# Nanobody mutations against a *Megasphaera stantonii* tetratricopeptide repeat protein

The target is a tetratricopeptide repeat protein from *Megasphaera stantonii*, possibly one domain of it.

Target: MRPQNNLGYLYEMGKGVEKDEARAAALYEQAAFAGDGPAQNNLGQLYRDGRGVAQDLQQAAYWFALSAASGYTEGIKNYIHALEHGEGVRQDTQQAAYWHNMLHELEKP

Starting nanobody, the first template: QVQLQESGGGLVQAGGSLRLSCAASGNIRGIFITGWYRQAPGKEREFVAGILGERFTSYADSVKGRFTISRDNAKNTVYLQMNSLKPEDTAVYYCAVFVINPRGVGEDNDYWGQGTQVTVSS

Modelled complex:
């Protein structure tokens, strides 16, 4: 886990620090560029919602795709949603089918 | 520019085996899924199996335990070993590649082969 992701979460939620979504995005970005799946998902959510950064659905889908490729299940769920609804990425139900089956495999007890 | 060529289809009796191959020509840059899909007459195309990298494999419930997807990077080829074939496996089988990392590849992110026929007789 990247320390920048953990610190980003504290700033996103205002835990022990004044809430600062722009700083959270910057910290998530550092960890996301280093390949941290959870940070990639968190950064994607900020882009999707326009929190700390201007809303950008294409950036959101990009970061969700990388998070999914790392095997992070929340990233996979967000990427499936983007693919099925064409949010920031061309609608692609065939690729979504792959991810649905992969998620099922990863969430097996 | 990527071209996919399937091979290995044919006619086989129920209970038999076939091995499909999907050879890619050209360079696929970035992170990508290679998958097998199939379409029977009058039905929609459905997912069969997929592989991301060398370790994230996934199968449709209808083929789990009978089909195995594998990858030979030296030959730039993905295989589908199909065992214990049933008449309901009869379909045209398509290879597909989905590029995940668009910053490393052009705007065409999906590539499909022309298909190979698999016919399973009872």
């Amino acid at each position: 886990m990247r320390p920048q992701n953990n610190l980003g979460y504290l700033y996103e939620m205002g835990k022990g620090v004044e809430k600062d979504e722009a700083r959270a995005a910057a910290l998530y970005e550092q960890a996301a560029f280093a390949g941290d799946g959870p940070a990639q998902n968190n950064l994607g959510q900020l882009y999707r919602d326009g929190r700390g950064v201007a809303q950008d659905l294409q950036q959101a889908a990009y970061w969700f795709a990388l998070s999914a490729a790392s095997g992070y299940t929340e990233g996979i769920k967000n990427y499936i949603h983007a693919l099925e609804h064409g949010e920031g990425v061309r609608q692609d139900t065939q690729q979504a089918a792959y991810w649905h089956n992969m998620l099922h495999e990863l969430e097996k007890p | 520019q990527v071209q996919l060529q399937e091979s290995g289809g044919g006619l086989v009796q129920a209970g038999g085996s076939l091995r499909l191959s999907c050879a890619a020509s050209g360079n696929i840059r970035g992170i990508f899924i290679t998958g097998w899909y199939r379409q029977a007459p009058g039905k929609e195309r459905e997912f069969v199996a997929g592989i991301l990298g060398e370790r994230f494999t996934s199968y449709a419930d209808s083929v789990k335990g009978r089909f195995t997807i594998s990858r030979d990077n030296a030959k730039n080829t993905v295989y589908l070993q199909m065992n214990s074939l049933k008449p309901e496996d009869t379909a045209v089988y398509y290879c597909a590649v989905f590029v995940i990392n668009p910053r490393g590849v052009g705007e065409d992110n999906d590539y499909w082969g022309q298909g190979t026929q698999v016919t399973v007789s009872s």

Structures and outcomes here are all computed, with no experiment behind them. Residues are numbered sequentially along each chain.

## F56R

I was wondering whether you might tell me if the F56R change, in CDR2, makes this nanobody a weaker predicted binder of the target. Not weaker; stronger, in fact, so R56 enters the template. F56 packs on the target's G71 and M102. R56 keeps the M102 contact and the backbone H-bond to Y98, while its side chain adds H-bonds to the backbone of A69 and S70. Those polar contacts, which phenylalanine cannot make, probably help.

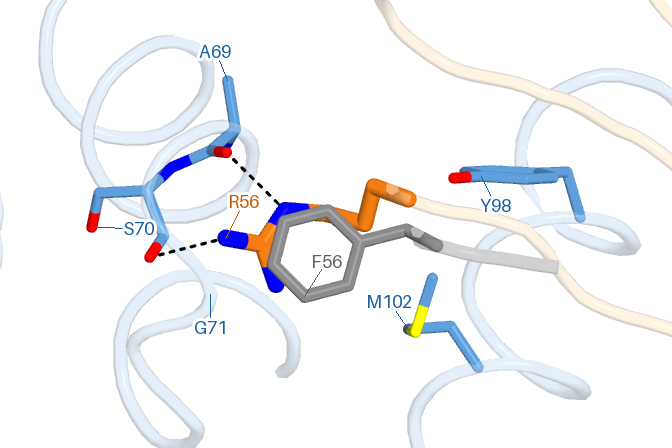
F56R, with the old side chain in gray, the new one in orange and target residues A69, S70, G71, Y98 and M102 in blue. Only one of the repeated predictions is pictured each time, with dashes for its possible hydrogen bonds; a bond that most other predictions lack is treated as absent in the text.

## R56L

Would you expect R56L, at the same CDR2 position, to destabilise the modelled complex? Yes, it is likely destabilised, and by a large margin; the template keeps R56. L56 still packs on the target's M102 and holds the backbone H-bond to Y98, but the side-chain H-bonds to A69 and S70 are gone. Leucine has no polar group to replace them, which may be the cost in this template.

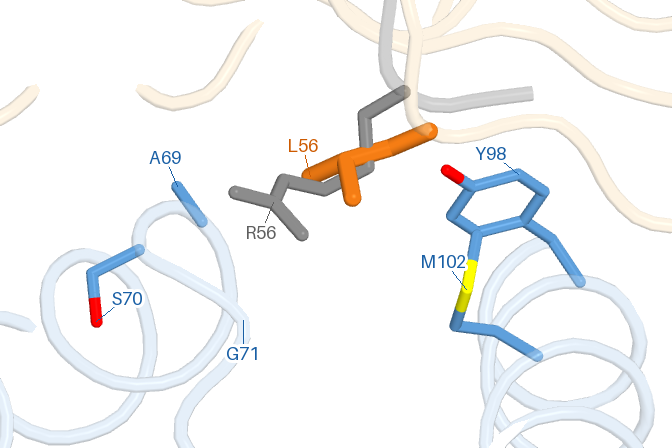
R56L, shown with target residues A69, S70, G71, Y98 and M102.

## L52M/Y59T/F98R

Could L52M and Y59T in CDR2, joined by F98R in CDR3, cost the binder some of its predicted grip on the target? Yes, the grip loosens greatly, and the template stands. In the template, L52 packs on the target's A69, Y59 grazes N101, and F98 packs on D92, Q94 and Q95. The mutant has no settled predicted pose, so its new contacts cannot be read. Swapping an aromatic ring for a charged chain at 98 may hurt, but the three mutations are not separated here.

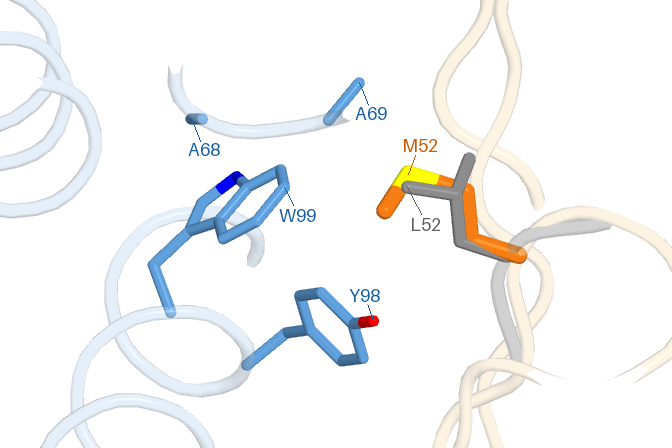
L52M laid onto the earlier design's pose, with target residues A68, A69, Y98 and W99.

## N109P

Does N109P, in CDR3, make this a weaker predicted binder? Yes, a far weaker one, so N109 stays. N109 H-bonds to the target's R90; P109 makes no steady contact. Proline's side chain cannot form an H-bond, a plausible reason for the loss. Elsewhere I31 now packs on A69 and I100 on W99, yet these gains do not rescue the prediction.

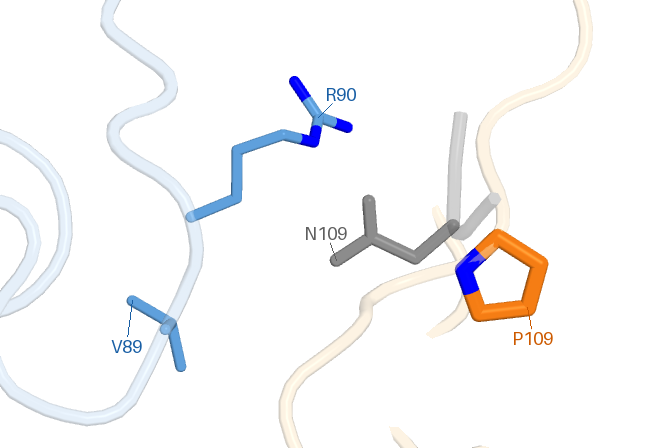
N109P, shown with target residues V89 and R90.

## L52K

Would you expect L52K, in CDR2, to destabilise the predicted complex? Yes, it is likely destabilised, though less severely than with N109P, and L52 is retained. K52 still packs on the target's A69, and S58 and Y59 gain H-bonds around N101 and E105. Against that, I33 loses Q95, R56 loses its backbone H-bond to Y98, and S58 no longer packs on Y98. A charged side chain probably suits the small, nonpolar A69 less well than leucine does.

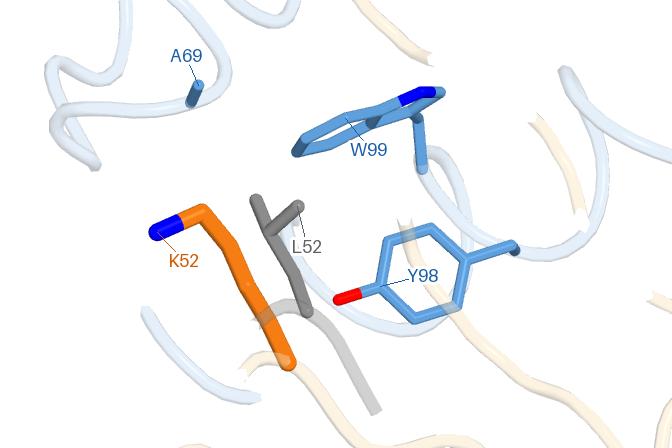
L52K, shown with target residues A69, Y98 and W99.

## R56L/N101V/N109P

Could R56L in CDR2, combined with N101V and N109P in CDR3, cost the binder some of its predicted grip? No, the grip tightens, and all three mutations join the template. This is striking, because R56L and N109P each do badly alone in the same template. The side-chain H-bonds of R56 and N109 are lost again. V101 only grazes the target's Y62, and R103 now packs on Q59. These modest gains do not explain the result. N101V may matter, or the combination may; no mutant isolates it.

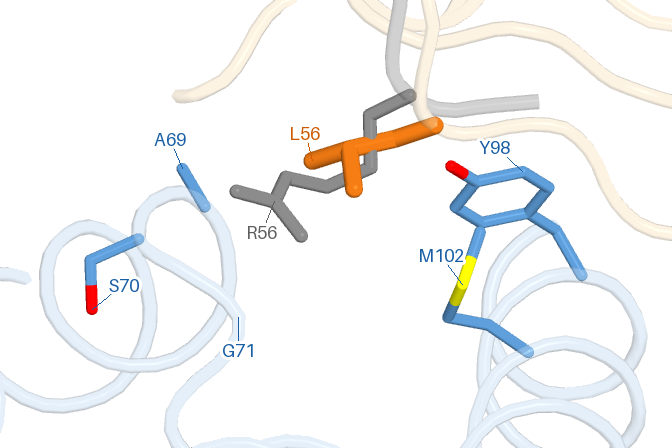
R56L, shown with target residues A69, S70, G71, Y98 and M102.

## S58Q

Does S58Q, in CDR2, make the nanobody a weaker predicted binder? Yes, much weaker, and S58 remains. The serine packs on the target's Y98, N101 and M102, and its side chain H-bonds to the backbone of Y98. With glutamine, the model no longer settles on one arrangement. Glutamine is also polar, so its greater length is the likelier problem.

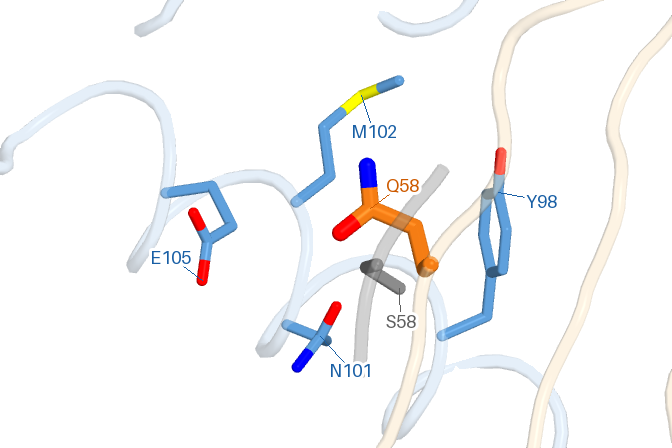
S58Q, shown with target residues Y98, N101, M102 and E105.

## I33M/T57I/V101L

Would you expect I33M in CDR1, T57I in CDR2 and V101L in CDR3 together to destabilise the modelled complex? Yes, it is likely strongly destabilised, so the template is unchanged. I33 packs on the target's Q95, Y98 and W99, while T57 and V101 make only marginal contacts. The mutant's pose is too uncertain to show what replaces them. I33 has the most contact to lose, but all three swaps are between fairly similar side chains and none can be singled out.

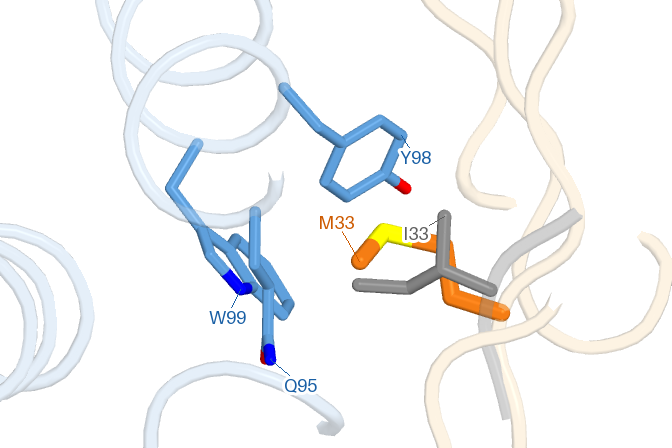
I33M, shown with target residues Q95, Y98 and W99.

## F98Q

Could F98Q, in CDR3, cost the binder some of its predicted grip? Yes, the grip loosens badly, and F98 stays. The phenylalanine packs on the target's D92, Q94 and Q95; Q98 keeps only Q95. New contacts do appear, including I100 on W99 and a side-chain H-bond from S58 to the backbone of M102, but they do not compensate. Losing the broad aromatic ring is the probable cause.

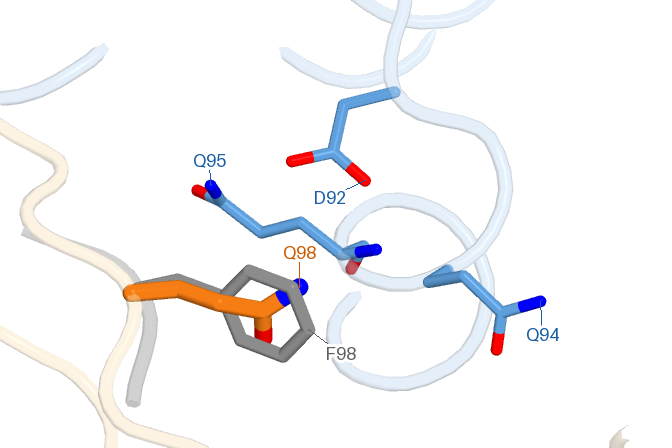
F98Q, shown with target residues D92, Q94 and Q95.

## L52F/L56V/S58G

Do L52F, L56V and S58G, all in CDR2, make this a weaker predicted binder? Yes, far weaker, and none is carried forward. In the template, L52 packs on the target's A69 and W99, L56 makes a backbone H-bond to Y98, and S58 packs on Y98, N101 and M102. The mutant gives no dependable pose. Glycine lacks the hydroxyl with which S58 H-bonds to the backbone of Y98, a possible part of the loss, but the mutations cannot be told apart.

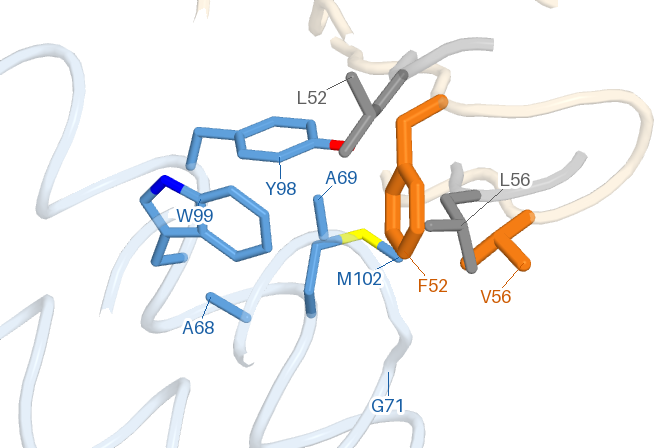
L52F and L56V, shown with target residues A68, A69, G71, Y98, W99 and M102.

## I33N/G50M/F98H

Would you expect I33N in CDR1, G50M in CDR2 and F98H in CDR3 to destabilise the predicted complex? Yes, it is likely destabilised by a wide margin, and the template holds. I33 packs on the target's Q95, Y98 and W99, G50 lies against Y98 with slight contact, and F98 covers D92, Q94 and Q95. The mutant's placement is unresolved. Putting polar asparagine where isoleucine meets aromatic rings may contribute, though the shares of the three are unknown.

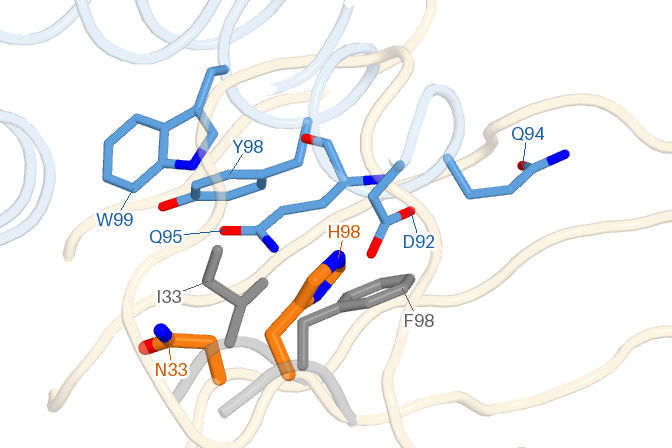
I33N and F98H laid onto the earlier design's pose, with target residues D92, Q94, Q95, Y98 and W99.

## G50A/R103Y/D110G

Could G50A in CDR2, with R103Y and D110G in CDR3, cost the binder some of its predicted grip? Yes, the grip loosens heavily, and the template is kept. R103 forms a salt bridge with the target's E29 and an H-bond to Q59. D110 sits near D92, a like charge, so removing it might have seemed helpful. The mutant has no reliable pose. Tyrosine cannot replace the salt bridge, which may matter, but the blame cannot be divided.

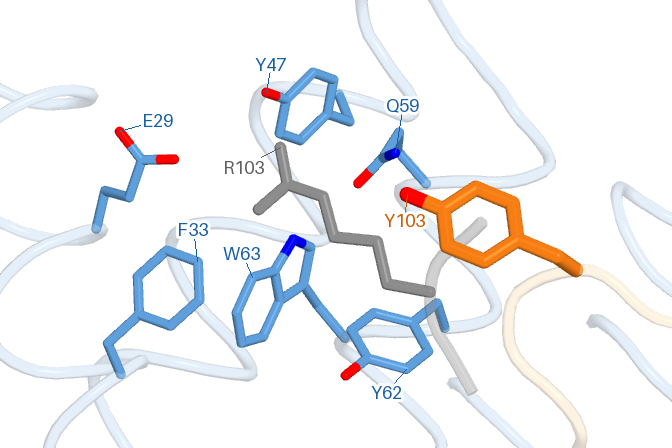
R103Y laid onto the earlier design's pose, with target residues E29, F33, Y47, Q59, Y62 and W63.

## L56I

Does L56I, in CDR2, make this a weaker predicted binder? Yes, much weaker, so L56 stays. In the template, L56 makes a backbone H-bond to the target's Y98; with isoleucine, no arrangement is predicted with confidence. The two side chains match in size and polarity, so the difference probably lies in shape: isoleucine branches closer to the backbone.

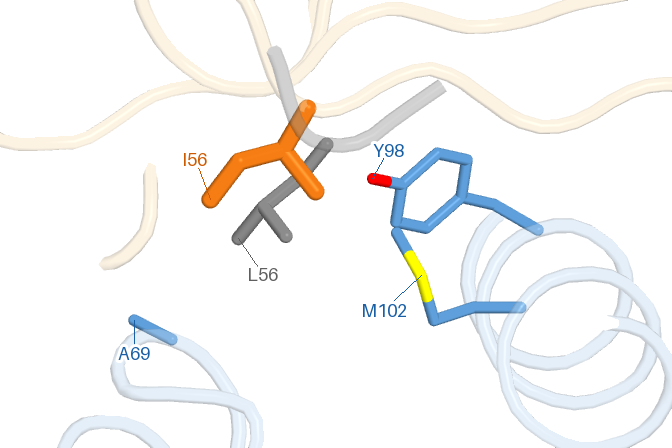
L56I, shown with target residues A69, Y98 and M102.

## I51F

Would you expect I51F, in CDR2, to destabilise the modelled complex? Yes, it is likely severely destabilised, and I51 remains. I51 has only slight contact with the target's Y98, whereas F51 gains a backbone H-bond to it. Yet I33 loses Q95, Y37 stops packing on Q94, and F47 loses A97. The bulkier ring may be disturbing its neighbours.

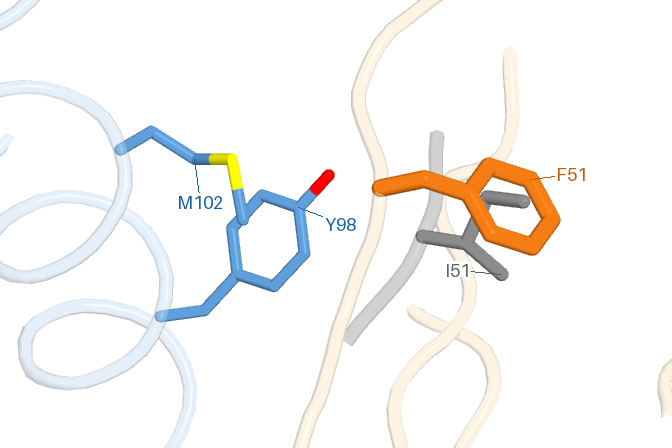
I51F, shown with target residues Y98 and M102.

## Y59W

Could Y59W, in CDR2, cost the binder some of its predicted grip? No, the grip stays about as before, and the template keeps Y59. Y59 brushes the target's N101; W59 packs on E105 instead, and I31 gains A69. One large aromatic residue replaces another, which may be why so little changes.

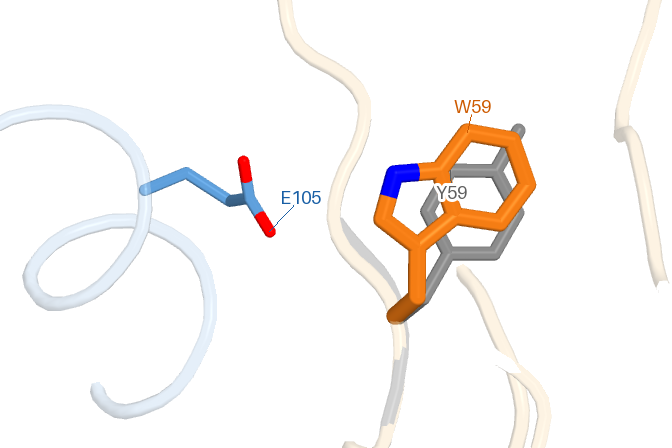
Y59W, shown with target residue E105.

## S58F

Does S58F, in CDR2, make the nanobody a weaker predicted binder? Yes, far weaker, and S58 is kept. Serine's contacts with the target's Y98, N101 and M102 give way to a pose that cannot be trusted. As with S58Q, the larger side chain fares badly, which suggests there is little spare room here.

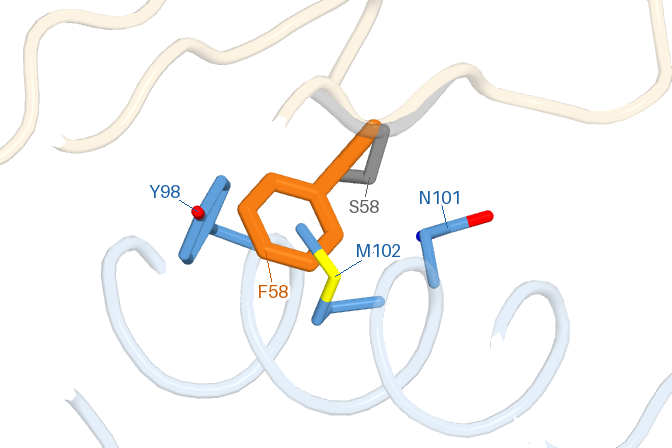
S58F laid onto the earlier design's pose, with target residues Y98, N101 and M102.

## G53N

Would you expect G53N, in CDR2, to destabilise the predicted complex? No, the complex is likely stabilised, and N53 enters the template. G53 has no steady contact with the target, and N53 merely skims A69. Around it, however, I31 now packs on A69, and L56 on A69 and G71. The benefit may therefore come more from these neighbours than from asparagine's own contact.

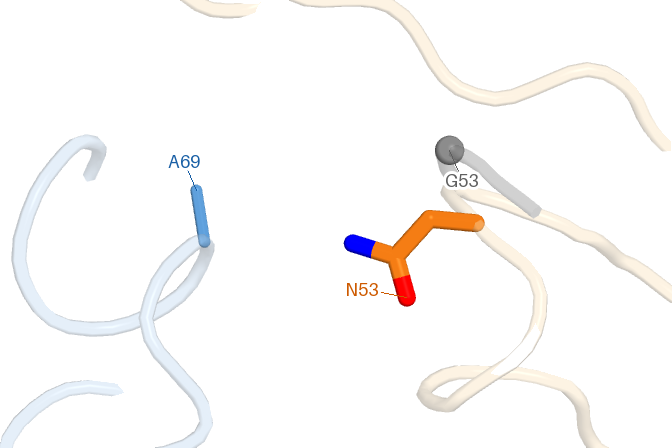
G53N, shown with target residue A69.

## The best design

The G53N mutant is the best overall, predicted to bind far more strongly than the starting nanobody. Relative to that start it carries G53N, F56L, N101V and N109P.

Final sequence: QVQLQESGGGLVQAGGSLRLSCAASGNIRGIFITGWYRQAPGKEREFVAGILNERLTSYADSVKGRFTISRDNAKNTVYLQMNSLKPEDTAVYYCAVFVIVPRGVGEDPDYWGQGTQVTVSS

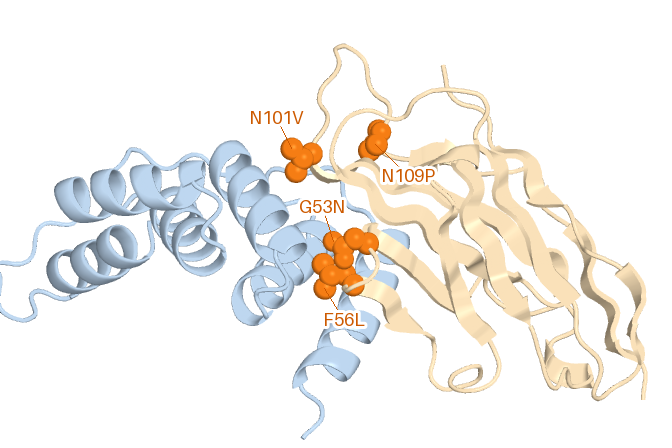
The whole final complex, with the target in pale blue, the binder in pale orange and the side chains that differ from the start as orange spheres.

## What this target wants from a binder

The predictions favor a nonpolar CDR2 surface against the target's A69, G71, W99 and M102. L52 belongs there: lysine is worse, and methionine and phenylalanine fail only in company. Position 56 depends on context. Arginine beats phenylalanine early on, leucine works alongside V101 and P109, and isoleucine then fails.

Keep position 58 small and polar, since glutamine and phenylalanine both fail beside Y98, N101 and M102. Keep F98 as a broad aromatic ring over D92, Q94 and Q95; glutamine is clearly worse. A nonpolar I33 facing Q95, Y98 and W99 looks sensible, but it was changed only in combinations.

Charge can help where it finds a partner, as K64 does with the target's E105, though that pair was never tested. Avoid bulk at position 51, and don't judge a mutation only by its own contacts: G53N touches little, and N109P fails alone yet sits in the best design.